The target was bacterial S-adenosylmethionine decarboxylase, or possibly one domain of it.

Target sequence: MARRWRHDSAGPMTFGMELILDLGGCAPEGISDAEVIRGYARELVKLIEMKPFGEPIIEHFGHDDPVTSGYTLVQLIETSSIVGHFSEKLGRAYLNIFSCRRFDSELALRFSADWFGSDEIRQTLIIR

Starting minibinder: MLSEAERERISANAVAAYREAAARRGLPVDVTPRFSIVGVASDDRVVGVLRVPLPDGDRTLYLPVYARRDPETGTWHATIILRERR

Predicted starting complex, target first:
């Protein structure tokens, strides 16, 4: 019996997708607070309907370089990841949302920009 | 773990914070924001999200809620980031 489902992408078989976000003009109180970043990861995973694997990893690096000083976020999700780097001095967030499944990238972009109060957004979407 | 009563108090504080900030900035006040806890940082610190449906453009704002409990009084205070976006 023939299968009755199709991929909505209508493209060749792919591994998934990656949304790359460069957010500028971020609110300092958002990108300099580990618990705000942890909340971002938890809410984003729910929003794009992914399953988290473990707790988010959040570490502060770059203490001896003010330009790169800030938090790094790694949230593992089933077979994929959400990674973020936050520059406190530049007021910027650099986010990589990679999934083996398709997700609503426009929703992820809007949520991320709203969460960090960003007014400058650059995005790249890669279909794998 | 936060109790249901604590969650409700934080929610009320977050909604009030939105209404006060929105009134000052000319944003919609006659809306029904929806609050959810996103993380409990400690016994006296919570991060949440306030979802604010906007009447124009069918857009929802997702605002982080920073809630802190005064250890002396047990009273929760909530703040939000609400910035001009253009």
């Amino acid at each position: 019996m023939a299968r009755r489902w199709r991929h909505d992408s209508a493209g060749p078989m792919t591994f998934g997708m990656e949304l790359i976000l460069d957010l500028g003009g971020c609110a300092p109180e958002g990108i300099s607070d580990a618990e705000v970043i942890r909340g971002y990861a938890r809410e984003l995973v729910k929003l794009i309907e992914m399953k988290p694997f473990g707790e988010p990893i959040i570490e502060h690096f770059g203490h001896d370089d003010p330009v790169t000083s800030g938090y790094t976020l790694v949230q593992l999700i089933e077979t994929s990841s959400i990674v973020g780097h936050f520059s406190e001095k530049l007021g910027r967030a650099y986010l990589n949302i990679f999934s083996c499944r398709r997700f609503d990238s426009e929703l992820a972009l809007r949520f991320s920009a709203d969460w960090f109060g960003s007014d400058e957004i650059r995005q790249t979407l890669i279909i794998r | 773990m936060l109790s249901e009563a604590e969650r409700e108090r934080i929610s009320a504080n977050a909604v009030a914070a939105y209404r006060e900030a929105a009134a000052r900035r000319g944003l919609p006040v006659d809306v029904t924001p929806r609050f959810s806890i996103v993380g409990v940082a400690s016994d006296d610190r919570v991060v949440g999200v306030l979802r604010v449906p906007l009447p124009d453009g069918d857009r929802t704002l997702y605002l982080p809620v920073y809630a802190r409990r005064d250890p002396e009084t047990g009273t929760w205070h909530a703040t939000i980031i609400l910035r001009e976006r253009r």

All structures and binding effects below were model predictions, and experiments might show something different.

The first trial made p.Arg51Ser in the binder's second strand, where Arg51 formed a salt bridge with target Glu43. Under this mutation, predicted affinity moved downward. The variant could not be placed reliably on the target, but serine is short and uncharged, so loss of the ion pair was a likely cause.

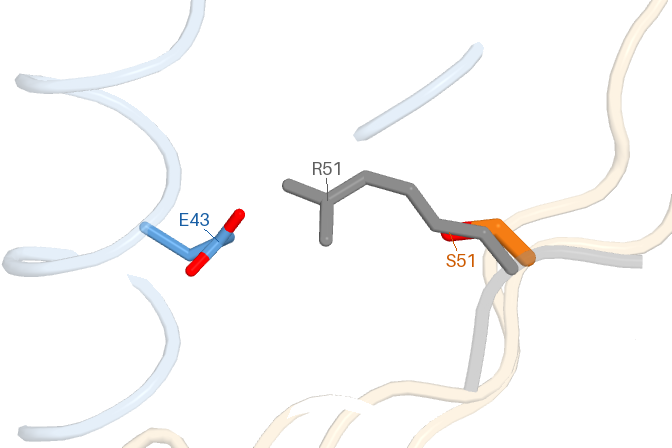
Close-up of p.Arg51Ser near target Glu43, with the old side chain gray, the new one orange and target residues blue. Only one of the repeated predictions is pictured each time, with dashes for its possible hydrogen bonds; the text goes by what most predictions agree on, which may be fewer bonds.

Trial 2 applied p.Arg45Ala/p.Val47Arg/p.Leu61Phe to the starting design. In the second strand, Arg45 paired with target Asp33 and Val47 rested against target Glu35 and Val36; Leu61, in the third, grazed target Asp114. The combination probably impaired binding. Its placement was uncertain, and either the missing charge at 45 or a long, charged residue at 47 could have contributed.

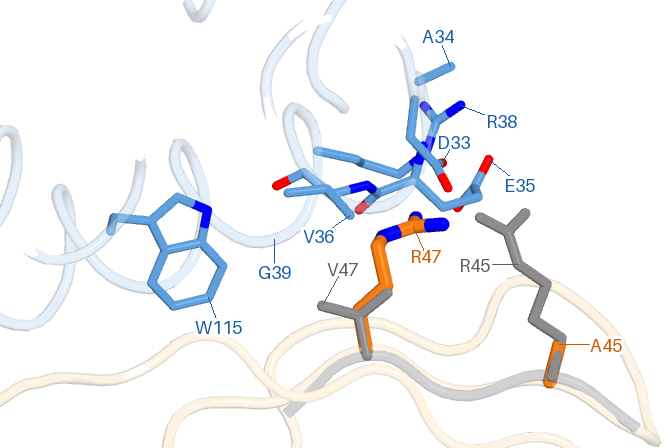
p.Val47Arg and p.Arg45Ala overlaid on the earlier pose, near target Asp33, Glu35, Val36 and Trp115.

Trial 3 made p.Arg45Asn/p.Tyr66Trp/p.Arg85His. Arg45 bridged to target Asp33, third-strand Tyr66 lay against target Glu29 and Val36, and loop residue Arg85 hydrogen-bonded to the backbone of target Ser118. This variant's predicted binding was weaker than that of the best design so far, still the starting one. No dependable binding mode emerged, and the loss of the arginines could not be separated from the larger ring at 66.

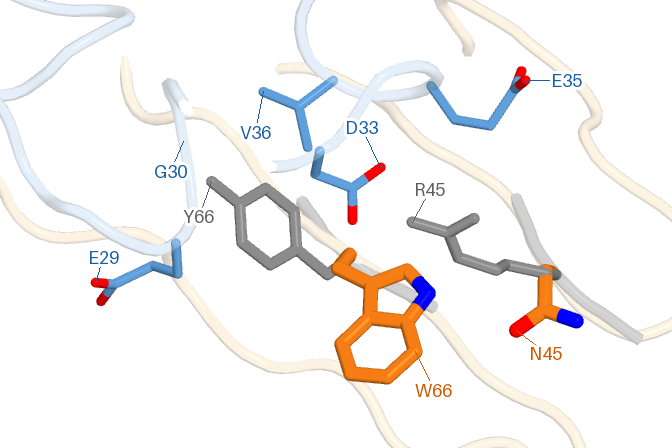
p.Tyr66Trp and p.Arg45Asn overlaid on the earlier pose, near target Glu29, Asp33 and Val36.

Trial 4 introduced p.Gly39Asn in the first strand, where glycine made only glancing contact with target Arg42. Predicted binding after this mutation improved greatly, and the variant became the best design so far. Asn39 hydrogen-bonded to target Glu35 and Arg42 and leaned on target Arg38. An amide can both donate and accept hydrogen bonds, which likely suited these oppositely charged helix residues. Elsewhere, binder Leu61 settled against target Asp114, and binder Tyr62 gained contact with target Leu107 and a backbone hydrogen bond to Asp114, while binder Tyr66 left target Glu29.

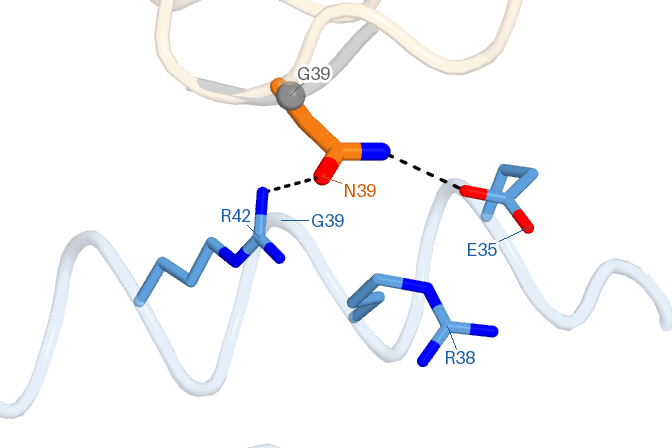
p.Gly39Asn with target Glu35, Arg38, Gly39 and Arg42.

Trial 5 applied p.Asn39Gln/p.Val49Phe/p.Arg83His to that design. Asn39 bonded to target Glu35 and Arg42, and second-strand Val49 touched target Trp115. Loop residue Arg83 hydrogen-bonded to the backbone of target Gly25 and paired with target Asp119. Under these mutations, computed affinity fell sharply. There was no trustworthy complex to inspect, but glutamine may have overreached, phenylalanine may have been crowded, or histidine may have been too short and too weakly charged to replace arginine.

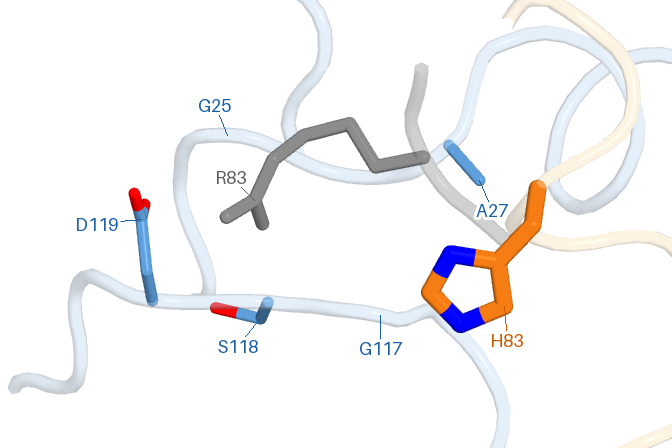
p.Arg83His overlaid on the earlier pose, near target Gly25, Ala27 and Asp119.

Trial 6 made p.Arg45Tyr/p.Gly48Ala/p.Arg59Gln. Arg45 now only skimmed target Asp33 and Glu35, and second-strand Gly48 skimmed target Trp115. Loop residue Arg59 paired with target Asp114 while lying against the similarly charged target Arg110. The set probably impaired binding severely. Tyr45 hydrogen-bonded to Asp33 and touched Glu35, Ala48 remained marginal, and Gln59 held no lasting contact. Binder Arg68 gained a salt bridge to Asp33, but binder Tyr66 lost its hold on that residue and binder Leu61 came away from Asp114. The losses around Asp114 may have outweighed the gains.

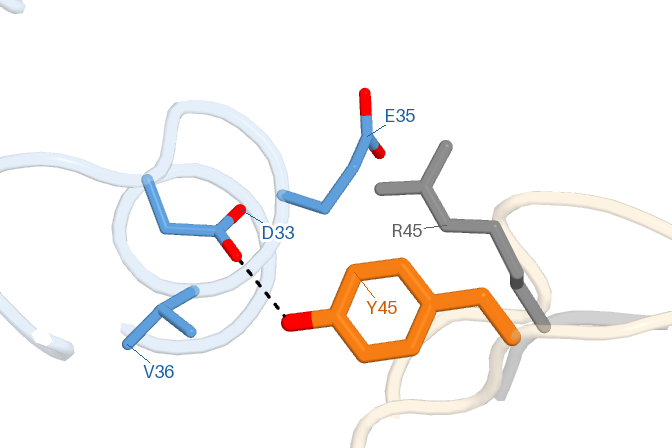
p.Arg45Tyr with target Asp33, Glu35 and Val36.

Trial 7 made p.Ala41Asn/p.Arg51Gln/p.Arg83Met. First-strand Ala41 sat against target Glu35, Arg51 paired with target Glu43, and Arg83 engaged target Gly25 and Asp119. Binding of this variant was predicted to be far weaker than that of the best design so far. Its position on the target was unresolved. Neutralizing both arginines plausibly cost their salt bridges, although the larger residue at 41 could also have mattered.

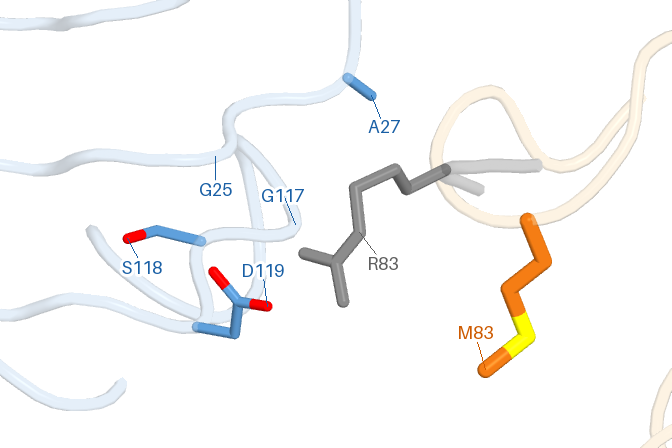
p.Arg83Met overlaid on the earlier pose, near target Gly25, Ala27 and Asp119.

Trial 8 made p.Val49Arg/p.Arg51Tyr/p.Arg86Ser. Val49 touched target Trp115, while Arg51 and the terminal Arg86 paired with target Glu43 and Asp119, respectively. Modelled binding deteriorated markedly, and the binder shifted. Arg49 reached target Asp114, but Tyr51 and Ser86 found no stable partners. Binder Asn39 gave up target Glu35 and Arg38 for Glu43 and Trp115. Binder Val38 left target Gly39, and binder Val40 gained a backbone hydrogen bond to target Arg42. The new contacts apparently did not compensate for the lost ion pairs and the displaced asparagine.

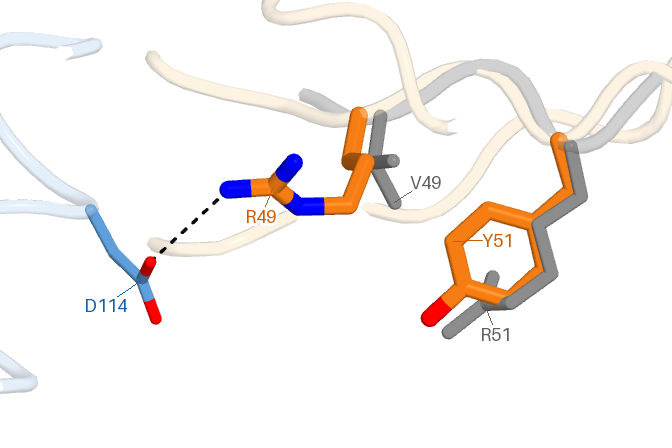
p.Val49Arg and p.Arg51Tyr with target Asp114, the old binder overlaid on the new pose.

Trial 9 made p.Val38Ala/p.Arg45Lys/p.Tyr66Leu. First-strand Val38 lay against target Gly39 and Glu43, and Arg45 brushed target Asp33 and Glu35. Tyr66 hydrogen-bonded to Asp33 and touched target Val36. Under these mutations, predicted affinity moved upward, and all three were carried into the new best design so far. Ala38 kept valine's partners, Lys45 formed a salt bridge with Asp33, and Leu66 only grazed that aspartate. Engaging Asp33 through charge may have helped, but no mutation could be credited individually.

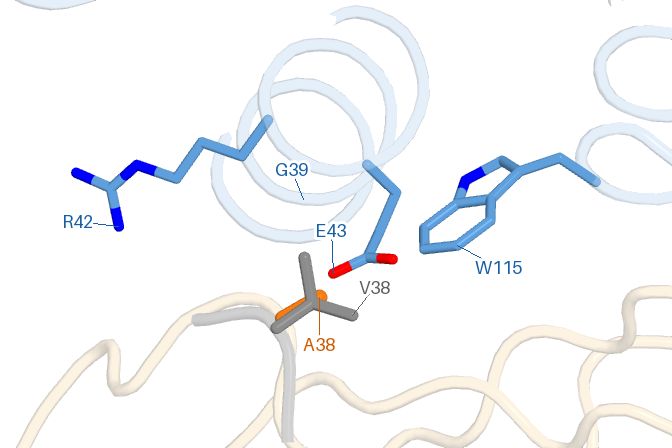
p.Val38Ala with target Gly39, Arg42, Glu43 and Trp115.

Trial 10 made p.Ala12Arg/p.Leu61Lys/p.Asp70Asn. Leu61 rested on target Asp114, whereas Ala12 in the first helix and Asp70 in the third strand had no persistent target contact. The set probably made no real difference to binding and was not kept. Lys61 formed a salt bridge with Asp114, while Arg12 and Asn70 stayed unengaged, so the added positive charge brought no evident benefit.

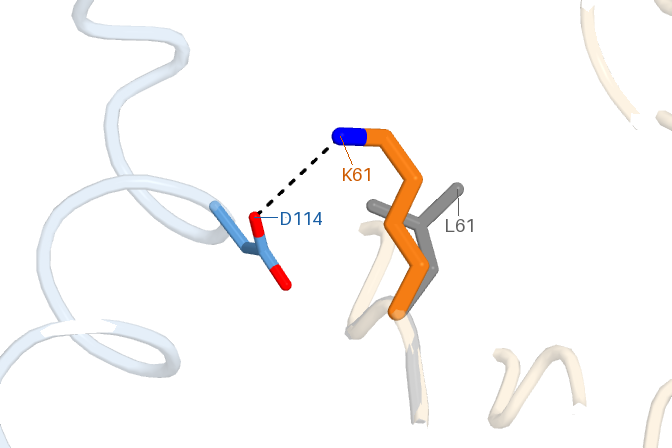
p.Leu61Lys with target Asp114.

Trial 11 made p.Val47Lys, replacing a side chain nestled against target Glu35, Val36 and Trp115. This variant's computed binding was much weaker than that of the best design so far, and no reliable arrangement was found for the complex. Despite the nearby glutamate, the site likely needed a compact nonpolar group, since burying a charge beside valine and tryptophan is costly. That reading also fitted the arginine in trial 2.

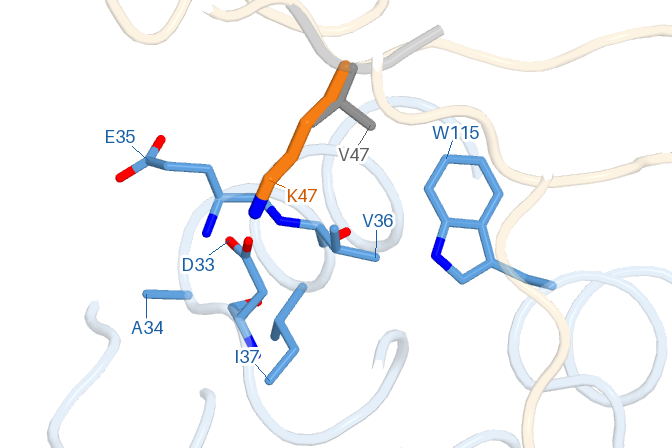
p.Val47Lys overlaid on the earlier pose, near target Glu35, Val36 and Trp115.

Trial 12 made p.Ala41Tyr/p.Gly48Tyr/p.Arg83Ile. Ala41 touched target Glu35, and Gly48 lightly met target Trp115. Arg83 lay along target Gly25, Ala27 and Gly117, bonding to the Gly25 backbone and to target Asp119. Predicted binding deteriorated steeply, leaving no credible pose. The tyrosines may not have fitted where such small residues had been, and isoleucine could offer none of arginine's polar interactions.

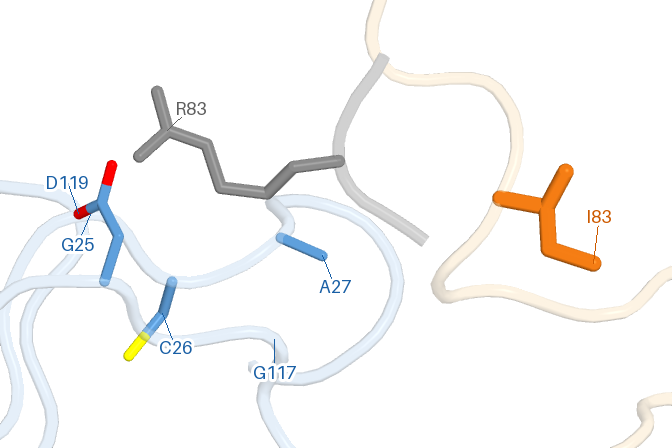
p.Arg83Ile overlaid on the earlier pose, near target Gly25, Ala27, Gly117 and Asp119.

Trial 13 made p.Ala38Val/p.Val49Met/p.Leu82Phe. Ala38 touched target Gly39 and Glu43, Val49 touched target Glu43 and Trp115, and loop residue Leu82 brushed target Ala27. Under these mutations, modelled affinity did not move appreciably, and they were dropped. Each replacement kept its predecessor's partners. Binder Ile81 gained contact with target Gly30, and binder Asn39 lost contact with target Arg38. Preserving nonpolar character, with a flexible side chain at 49, probably explained the tolerance.

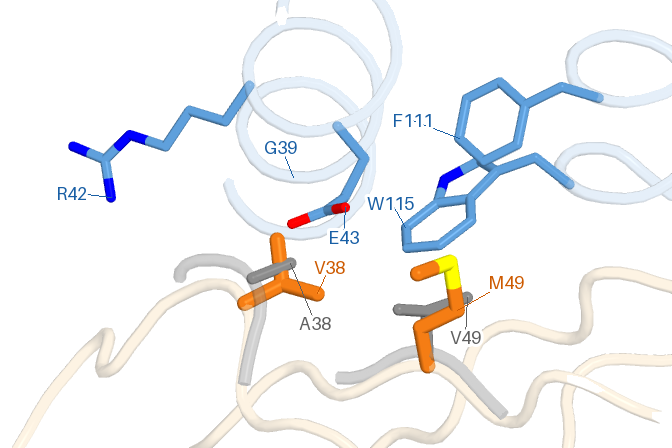
p.Ala38Val and p.Val49Met with target Gly39, Glu43, Phe111 and Trp115.

Trial 14 made p.Leu61Lys alone, at the leucine resting on target Asp114. It probably left binding about the same and was not retained. Lys61 again formed the salt bridge, which perhaps only offset the cost of shedding water and giving up leucine's packing.

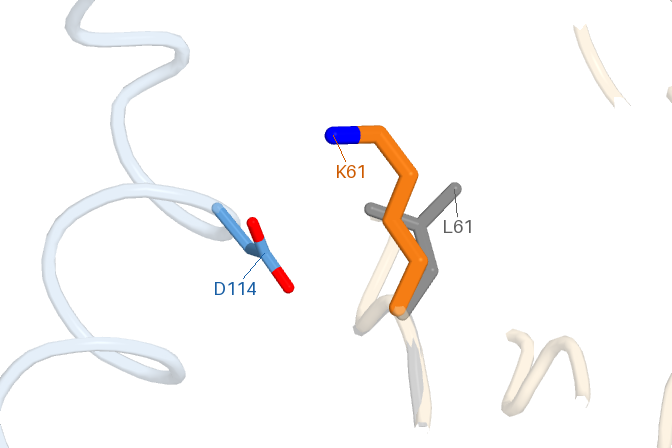
p.Leu61Lys beside target Asp114.

Trial 15 made p.Glu84Pro at a loop position with no regular target partner. The variant's predicted binding was on par with that of the best design so far, which stayed in place. Pro84 settled against target Pro28, but this contact was apparently too peripheral to matter.

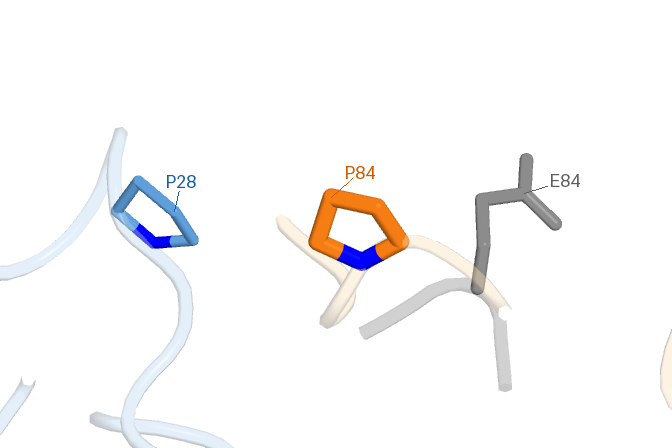
p.Glu84Pro with target Pro28.

Trial 16 made p.Ala38Ser, where alanine lay against target Gly39 and Glu43. Computed binding remained comparable, and alanine was kept. Ser38 hydrogen-bonded to Glu43 but no longer packed against Gly39, seemingly an even trade.

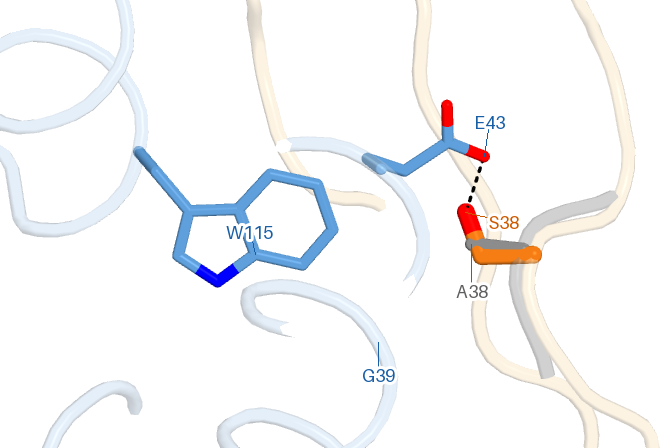
p.Ala38Ser with target Gly39, Glu43 and Trp115.

The best design overall was that of trial 9, carrying p.Val38Ala/p.Gly39Asn/p.Arg45Lys/p.Tyr66Leu. It was predicted to bind far better than the starting design, and its interface was modelled with confidence.

Final minibinder: MLSEAERERISANAVAAYREAAARRGLPVDVTPRFSIANVASDDKVVGVLRVPLPDGDRTLYLPVLARRDPETGTWHATIILRERR

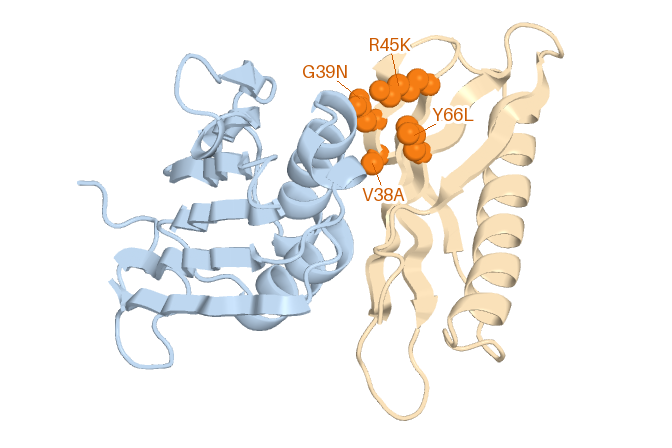
The whole final complex, with the target pale blue, the binder pale orange and side chains differing from the start as orange spheres.

The predictions favored, most clearly, asparagine at binder position 39, bonding to target Glu35 and Arg42. They also favored positive side chains opposite particular target acids: Arg51 at Glu43, Lys45 at Asp33, and Arg83 at Asp119 and the Gly25 backbone. Of these, only position 51 was tested alone. Nonpolar binder residues supplied the packing, with Val47, Val49 and Pro64 around target Trp115, Tyr62 against target Leu47, Leu107 and Phe111, and Ile81 against target Glu29 and Val36. Binder position 38 accepted alanine, serine or valine, 49 tolerated methionine, and 61 took leucine or lysine.

The predictions argued against a long, charged side chain at binder position 47 and against removing Arg51. On the weaker evidence of combined mutations, they also disfavored replacing Arg83, lengthening Asn39, enlarging Ala41 or Gly48, and putting phenylalanine or arginine at 49. An added salt bridge or hydrogen bond did not by itself ensure better predicted binding.